The target is a HEAT repeat domain-containing protein from a Chloroflexota bacterium.

Target sequence: MKRAYRLRALESLYADLRSDDFDHREHALFQLALLLRRNRNAADIDKQPDYVVGNLPRDLLRLRLSAEEKRQAIEQLTRVIHAHPASRATAIWALGEAEAAFALEPLLGRIIELDNQLRNEAAFQTCVALARWLSPPAAQGLNLAGLRVILKKWASSKDARLANAAGDLLAQLPAL

Starting binder: DEEERARLIIEAAAELVAENPDVNPEQRFMIRKIAKATAKGEGEVEDLRDHLIEIVREVIEENGSSDELDRALDALL

The predicted pose of the binder on its target:
């Protein structure tokens, strides 16, 4: 795939992430999640119908992002988390598809920054991502005390699935 | 006609399921895309219906059934 075409496609995707059009932004988030997804299978991308894949060519969705491209993609997702409350849960879900090495600290930074502005679905998707990522290697150097404070708050939520997910994570923290 | 009625059923079922709290962001995105394609007359009705059935069954498998999910599935089948 030609380098110039790849760059234009990624720039177009990032422009859509910044769109005020909810549907365009959500579509871009889904496409970026597919690009970041660990253990991608080319056959899975080929199975997606055209109404899901949209305007991005399937060979772009098969593309493996470089480390620098992954960092840029994650920066773009954290901007959506900050700027677009309506897409925050979707952006966190998309970020959770990436490797912990790239996404864990940026997500935690946004969660601490947003604090009480997170609605229950966004908090729940954070718990889903953390459950996928947390391990002794991934937790090294992480602000576990700050994470514990957040998880204790969520474990007291009236939303049972958030409370349960946060409680499970809270129980794991001593072993990290 | 028969195709138009089928599309109305797909749209109604998608609307019923899309905001269900057990639906995750990927599933919700897919349901919204099915509804939009159906409303625009895009894609084959049978393929859209089968895709929505697959998603509803996945949600039930992951989270258990509810009256809402059962009604959506019954309408589609």
């Amino acid at each position: 795939m030609k380098r110039a075409y790849r760059l234009r496609a990624l720039e177009s995707l990032y422009a859509d992430l910044r769109s005020d059009d909810f549907d365009h932004r959500e579509h871009a988030l889904f496409q970026l999640a597919l690009l970041l997804r660990r253990n991608r299978n080319a056959a899975d991308i080929d199975k997606q119908p055209d109404y899901v894949v949209g305007n991005l060519p399937r060979d772009l969705l098969r593309l493996r992002l470089s480390a620098e491209e992954k960092r840029q993609a994650i920066e773009q997702l954290t901007r959506v988390i900050h700027a677009h409350p309506a897409s925050r849960a979707t952006a966190i879900w998309a970020l959770g598809e990436a490797e912990a090495a790239f996404a864990l600290e940026p997500l935690l930074g946004r969660i601490i920054e947003l604090d009480n502005q997170l609605r229950n679905e966004a908090a729940f998707q954070t718990c889903v991502a953390l459950a996928r990522w947390l391990s002794p290697p991934a937790a090294q150097g992480l602000n576990l005390a700050g994470l514990r404070v957040i998880l204790k708050k969520w474990a007291s939520s009236k939303d049972a699935r958030l409370a349960n997910a946060a409680g499970d994570l809270l129980a794991q923290l001593p072993a990290l | 006609d028969e195709e138009e009625r089928a599309r109305l059923i797909i749209e109604a079922a998608a609307e019923l399921v899309a905001e269900n709290p057990d639906v995750n962001p990927e599933q919700r995105f897919m349901i919204r895309k099915i509804a939009k394609a159906t409303a625009k007359g895009e894609g084959e009705v049978e393929d859209l219906r089968d895709h929505l059935i697959e998603i509803v069954r996945e949600v039930i498998e992951e989270n258990g059934s509810s009256d809402e999910l059962d009604r959506a599935l019954d309408a589609l089948l």

All structures and binding effects here come from computation, not measurement.

## Mutant 1

Is F29M with R32I an upgrade on the starting binder?

Prediction: No, a large downgrade. In the binder's second helix, Met29 keeps Phe29's packing against target Glu26, His27 and Phe30. Ile32, however, loses Arg32's contact with target Phe22 and, being uncharged, its salt bridge to target Glu26. The starting binder remains the parent, the best design so far, until a mutant beats it.

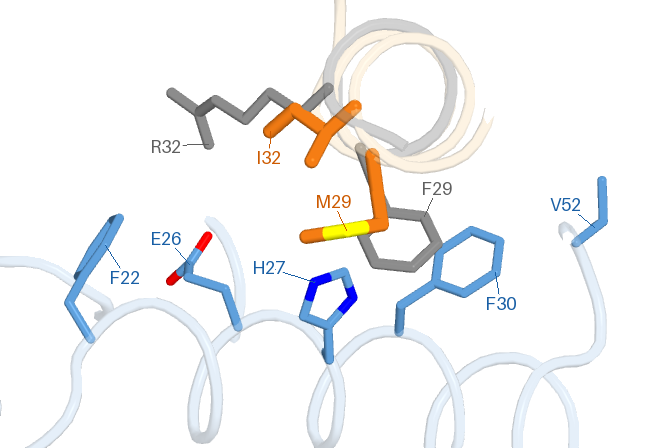
F29M and R32I near target Phe22, Glu26, His27 and Phe30, with old side chains gray, new ones orange and target residues blue. Throughout, dashed lines are the polar contacts of just the one model drawn; the text follows the consensus of the predictions, so the two can differ.

## Mutant 2

What do P21K and M30R do to affinity?

Prediction: They lower it. Binder loop position 21 keeps its backbone hydrogen bond to target Arg161. Arg30 trades Met30's packing on target Phe30 and Val52 for a hydrogen bond to target Gln48, possibly a poor exchange.

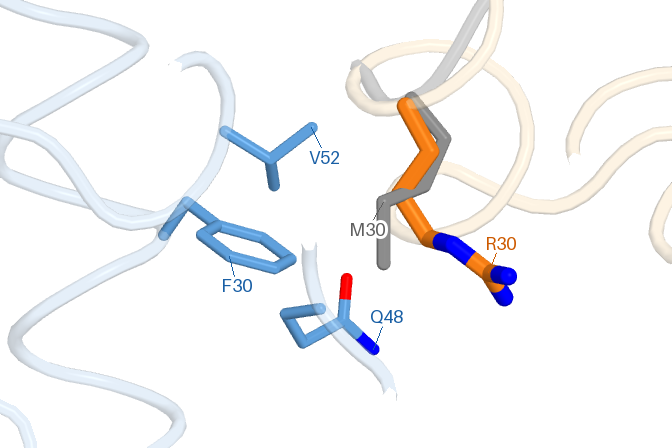
M30R with target Phe30, Gln48 and Val52.

## Mutant 3

Does the M30W, K36A mutant bind more tightly than the parent?

Prediction: No, binding is far weaker. The mutant cannot be placed reliably on the target, so its contacts are unknown. Tryptophan may crowd the space beside target Phe30 and Val52, and alanine cannot reproduce Lys36's salt bridge to target Asp23.

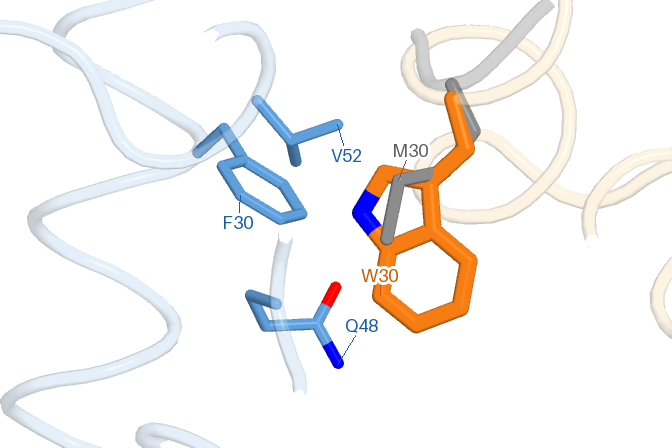
M30W with target Phe30, Gln48 and Val52.

## Mutant 4

Would I regret ordering F29Y with I34P?

Prediction: Probably, as binding gets much worse. Tyr29 adds a hydrogen bond to target His27, and Pro34 still rests on target Tyr51, but binder Arg32 loses target Phe22 and Glu26. Proline may distort the second helix, though the tyrosine could share the blame.

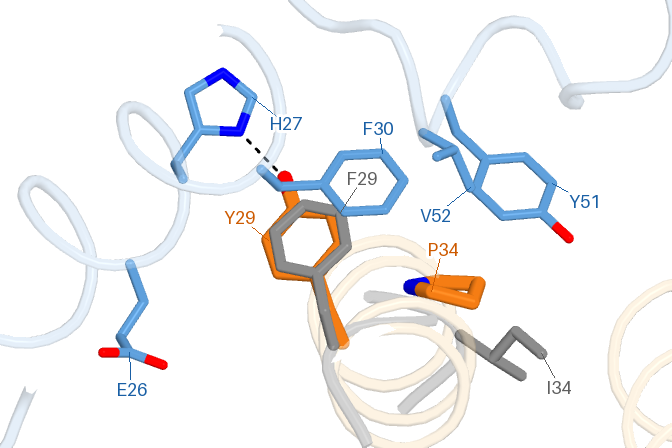
F29Y and I34P with target Glu26, His27, Phe30 and Tyr51.

## Mutant 5

What is the binding outcome of F29L alone?

Prediction: A reduction. Leu29 gives up target His27 and reaches Trp93. Binder Glu26 leaves target Phe30 and nears the like-charged target Glu97, while binder Lys36 loses its salt bridge. The change in shape seems to unsettle the neighbors.

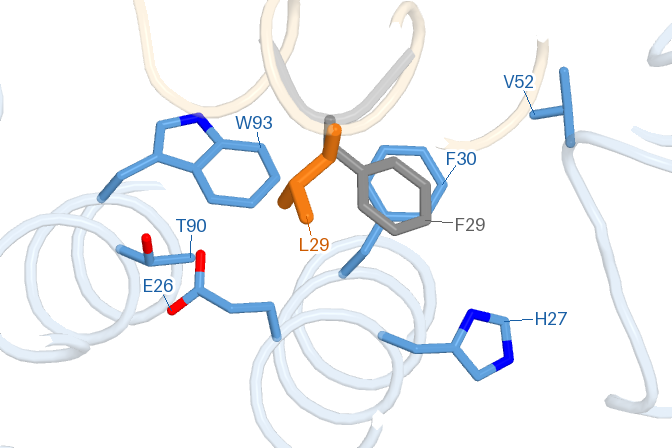
F29L with target Glu26, His27, Phe30 and Trp93.

## Mutant 6

Is E2F with I10E an upgrade?

Prediction: No, a major downgrade, with no dependable bound arrangement. Both positions lie in the binder's first helix and had no stable contact with the target. A charge in place of hydrophobic Ile10 might destabilize the fold, but the contacts offer no explanation.

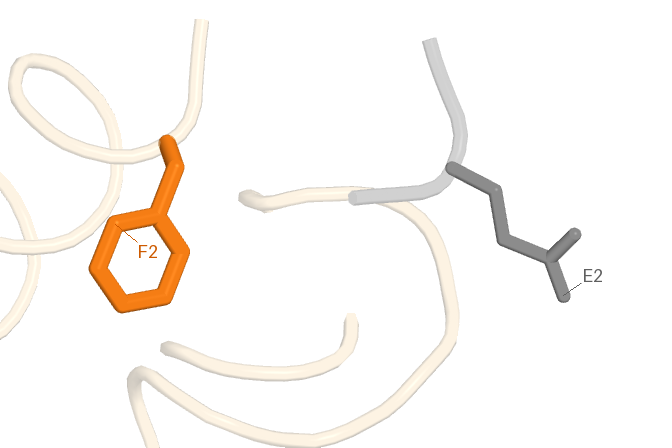
E2F laid onto the parent's pose, with no target residue close enough to draw.

## Mutant 7

What happens to affinity when F29L is paired with D47T?

Prediction: It drops sharply. Leu29 again swaps target His27 for Trp93. In the binder's third helix, Thr47 grazes target Tyr51, where Asp47 had no lasting contact. F29L alone was less harmful, so D47T appears to add a cost.

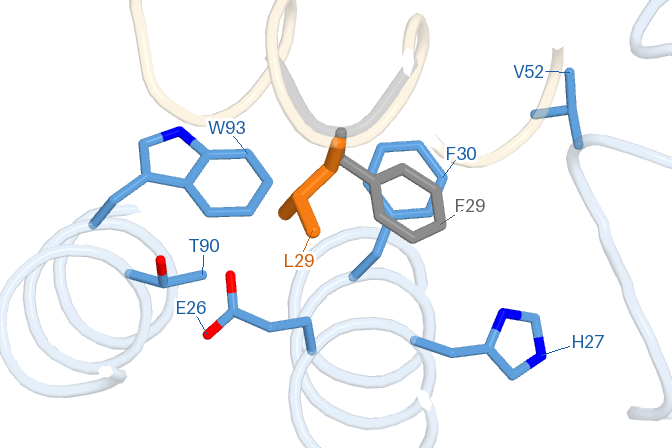
F29L with target Glu26, His27, Phe30 and Trp93.

## Mutant 8

Does the R28H, F29H mutant bind more tightly than the parent?

Prediction: No, much more weakly. Shorter and mostly neutral, His28 loses Arg28's salt bridge to target Glu121. His29 keeps target His27 and Phe30 but not Glu26, and binder Arg32 also loses its bridge to that glutamate.

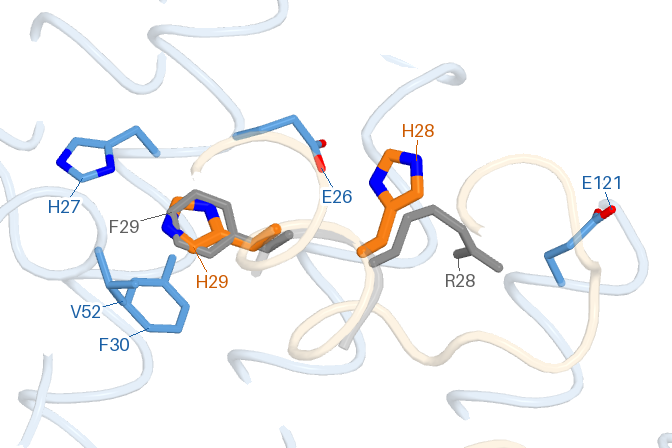
R28H and F29H with target Glu26, His27, Phe30 and Glu121.

## Mutant 9

Is P21D with F29V an order I would regret?

Prediction: Probably, since binding worsens. Asp21 preserves the backbone hydrogen bond to target Arg161. The smaller Val29 touches only target Phe30, losing Glu26 and His27. New contacts from binder Lys33 to target Phe30 and the Val52 backbone apparently do not compensate.

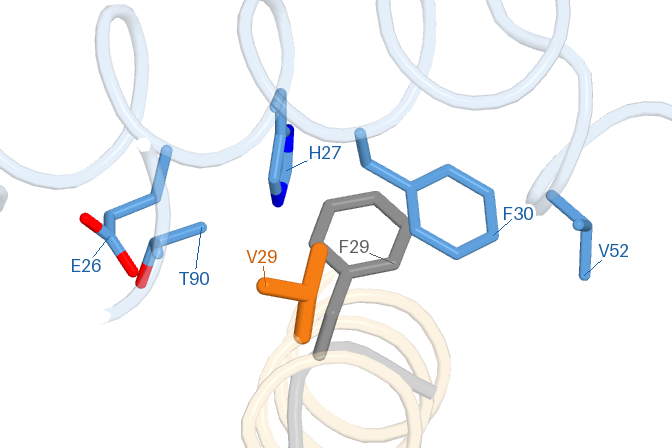
F29V with target Glu26, His27 and Phe30.

## Mutant 10

How does binding turn out with F29W?

Prediction: A large reduction. Trp29 retains Phe29's partners and adds target Val52, so lost contacts are not the explanation. The larger ring may fit awkwardly.

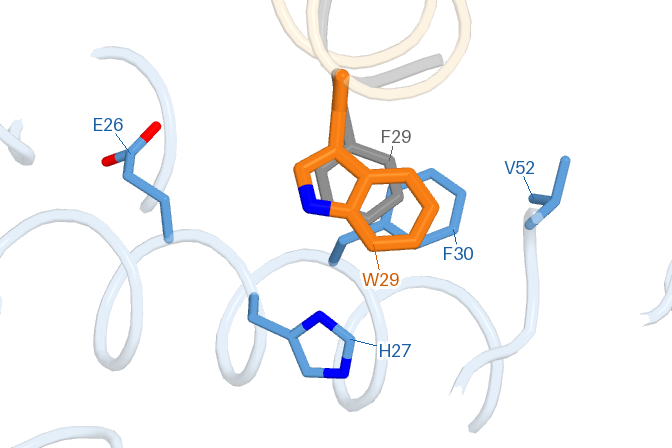
F29W with target Glu26, His27, Phe30 and Val52.

## Mutant 11

Is R28Y with K33A an upgrade?

Prediction: No, a downgrade. Tyr28 forfeits the salt bridge to target Glu121 and only brushes target Phe22 and Glu26. Ala33 still meets target Tyr51, but loses Lys33's packing and hydrogen bond with target His27. Either loss could matter.

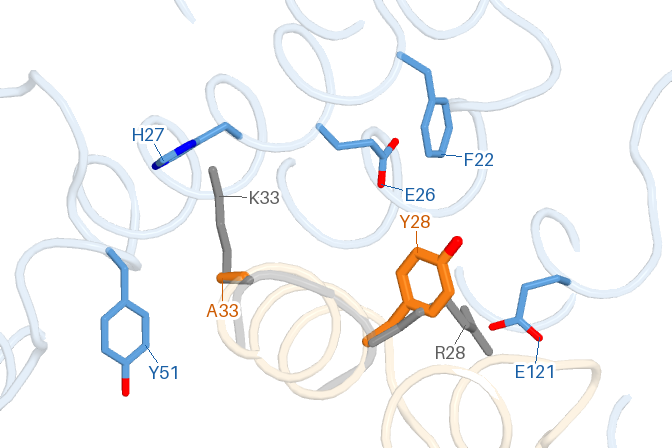
R28Y and K33A with target Phe22, His27, Tyr51 and Glu121.

## Mutant 12

What do P25A and I34V do to affinity?

Prediction: They lower it greatly. Ala25 keeps target Trp93 but loses Pro25's contact with target Gln125, and Val34 scarcely reaches target Tyr51, which Ile34 packed against. Both substitutions trim nonpolar surface from the second helix, probably loosening the fit.

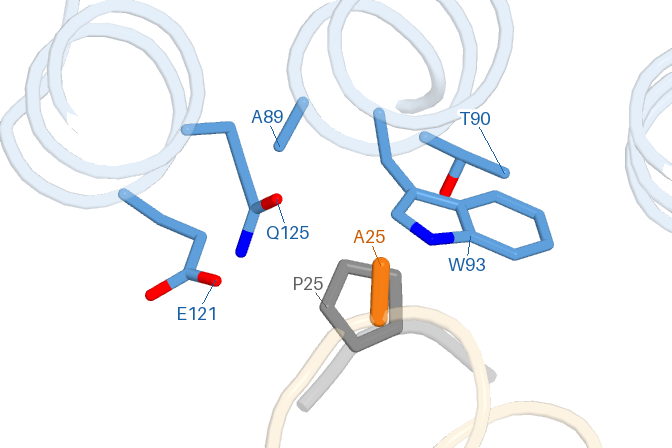
P25A with target Trp93 and Gln125.

## Mutant 13

Does the K33Q mutant bind more tightly than the parent?

Prediction: Yes, it binds more tightly. Gln33 gives up Lys33's contacts with target His27, keeps target Tyr51 and gains Val52, while binder Lys36 now packs against target Asp23. A neutral amide may suit this partly hydrophobic patch better than a charge. This mutant becomes the parent.

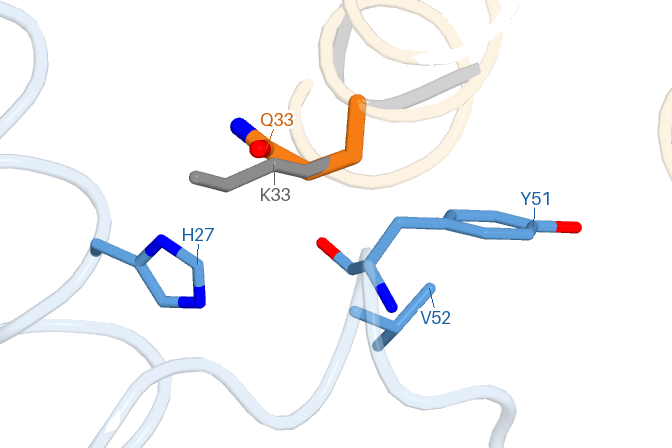
K33Q with target His27, Tyr51 and Val52.

## Mutant 14

Would I regret ordering P25N?

Prediction: Probably, because binding gets far worse. Pro25 sat against target Trp93 and Gln125, whereas Asn25 only skims them and Thr90. Binder Arg32 also loses its bridge to target Glu26. Proline's rigid, nonpolar ring seems the better match for the tryptophan.

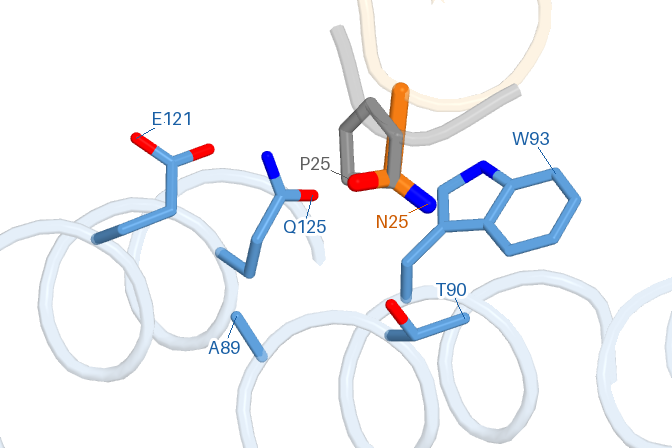
P25N with target Thr90, Trp93 and Gln125.

## Mutant 15

What is the binding outcome of E26Q?

Prediction: A reduction. Binder Gln26 packs against target Phe30 and Trp93 as the glutamate did, but the salt bridge to target Arg37 becomes a hydrogen bond. With shape nearly unchanged, the missing charge is the likely cause.

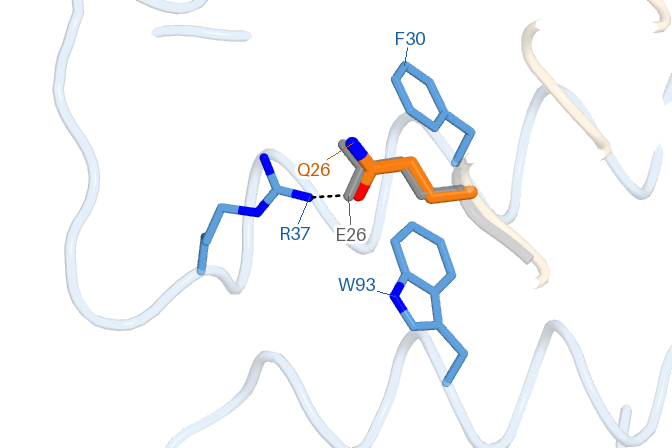
E26Q with target Phe30, Arg37 and Trp93.

## Mutant 16

Is N20H an upgrade?

Prediction: No, more of a sidegrade. Neither asparagine nor histidine at this binder loop position holds a contact with the target. The parent keeps Asn20.

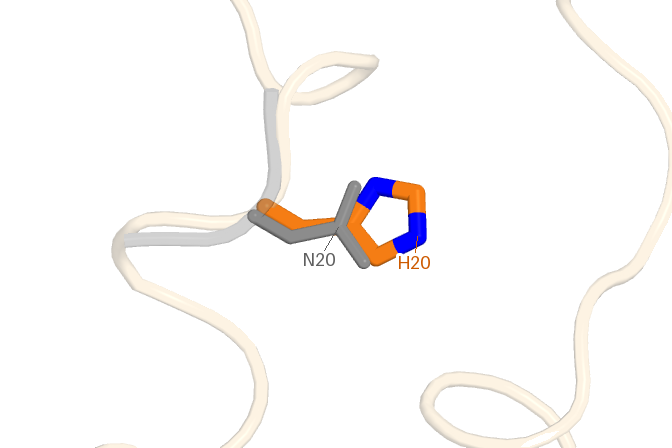
N20H, with no target residue close enough to draw.

## Mutant 17

What do R28E and Q33M do to affinity?

Prediction: They lower it. Met33 packs against target Tyr51 and Val52 just as Gln33 does. Arg28 only grazes target Glu121 in this parent, and Glu28 loses even that, perhaps through repulsion. Binder Arg32 and Lys36 also stop packing against target Phe22 and Asp23, respectively.

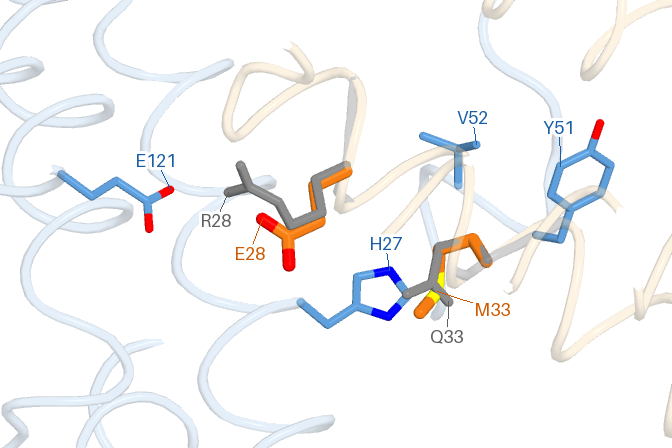
R28E and Q33M with target Tyr51, Val52 and Glu121.

## Mutant 18

Does the F29V, M30K mutant bind more tightly than the parent?

Prediction: Yes, binding is tighter. This time Val29 keeps target Glu26, His27 and Phe30. Lys30 packs against target Phe30 and Val52 as methionine did, presumably through its hydrocarbon stem. Binder Gln33 gains target His27, while binder Lys36 loses target Asp23.

Valine fared worse alongside P21D in the earlier parent, so its effect may depend on its neighbors. Neither substitution can take sole credit, and both are kept.

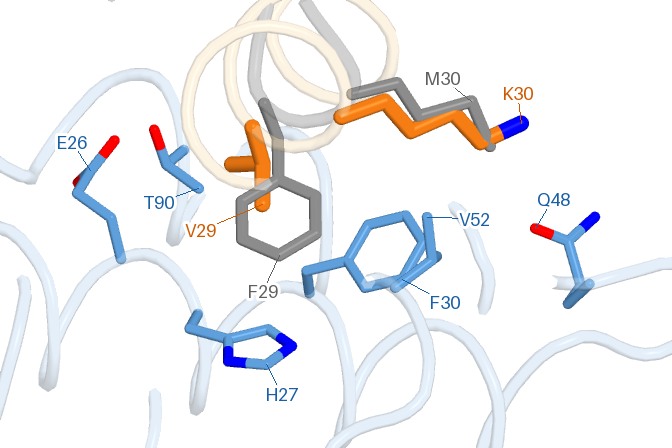
F29V and M30K with target Glu26, His27, Phe30 and Val52.

## The best design

Carrying F29V, M30K and K33Q, the best design is predicted to bind far better than the starting binder.

Final binder: DEEERARLIIEAAAELVAENPDVNPEQRVKIRQIAKATAKGEGEVEDLRDHLIEIVREVIEENGSSDELDRALDALL

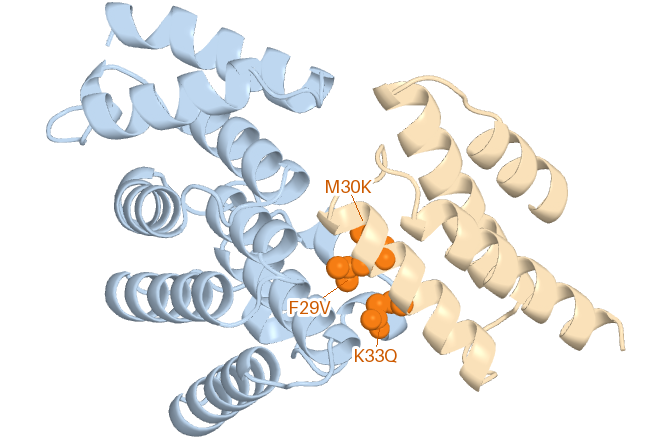
The whole final complex, with the target pale blue, the binder pale orange and the changed side chains as orange spheres.

## What this target wants

The predictions favor an interface carried by the binder's second helix. Its clearest preferences are Pro25 against target Trp93 and Gln125, a negative charge at 26 for target Arg37, and neutral glutamine over lysine at 33, beside target His27 and Tyr51.

Around target Phe30, the favored pairing is compact Val29 with long, flexible Lys30, tested only with Gln33. Arg28 and Arg32 form salt bridges to target Glu121 and Glu26 and look worth keeping, although neither was changed alone. Binder Ile34, Ala37, Leu48 and His51 gather around target Tyr51, and the backbone at 21 bonds to target Arg161. Lys36's bridge to target Asp23 appears dispensable.

The predictions argue against tryptophan or leucine at 29, asparagine at 25 and removing the charge at 26. With less certainty, since they came in pairs, they also discourage tryptophan or arginine at 30, proline or valine at 34, and a charge at 10.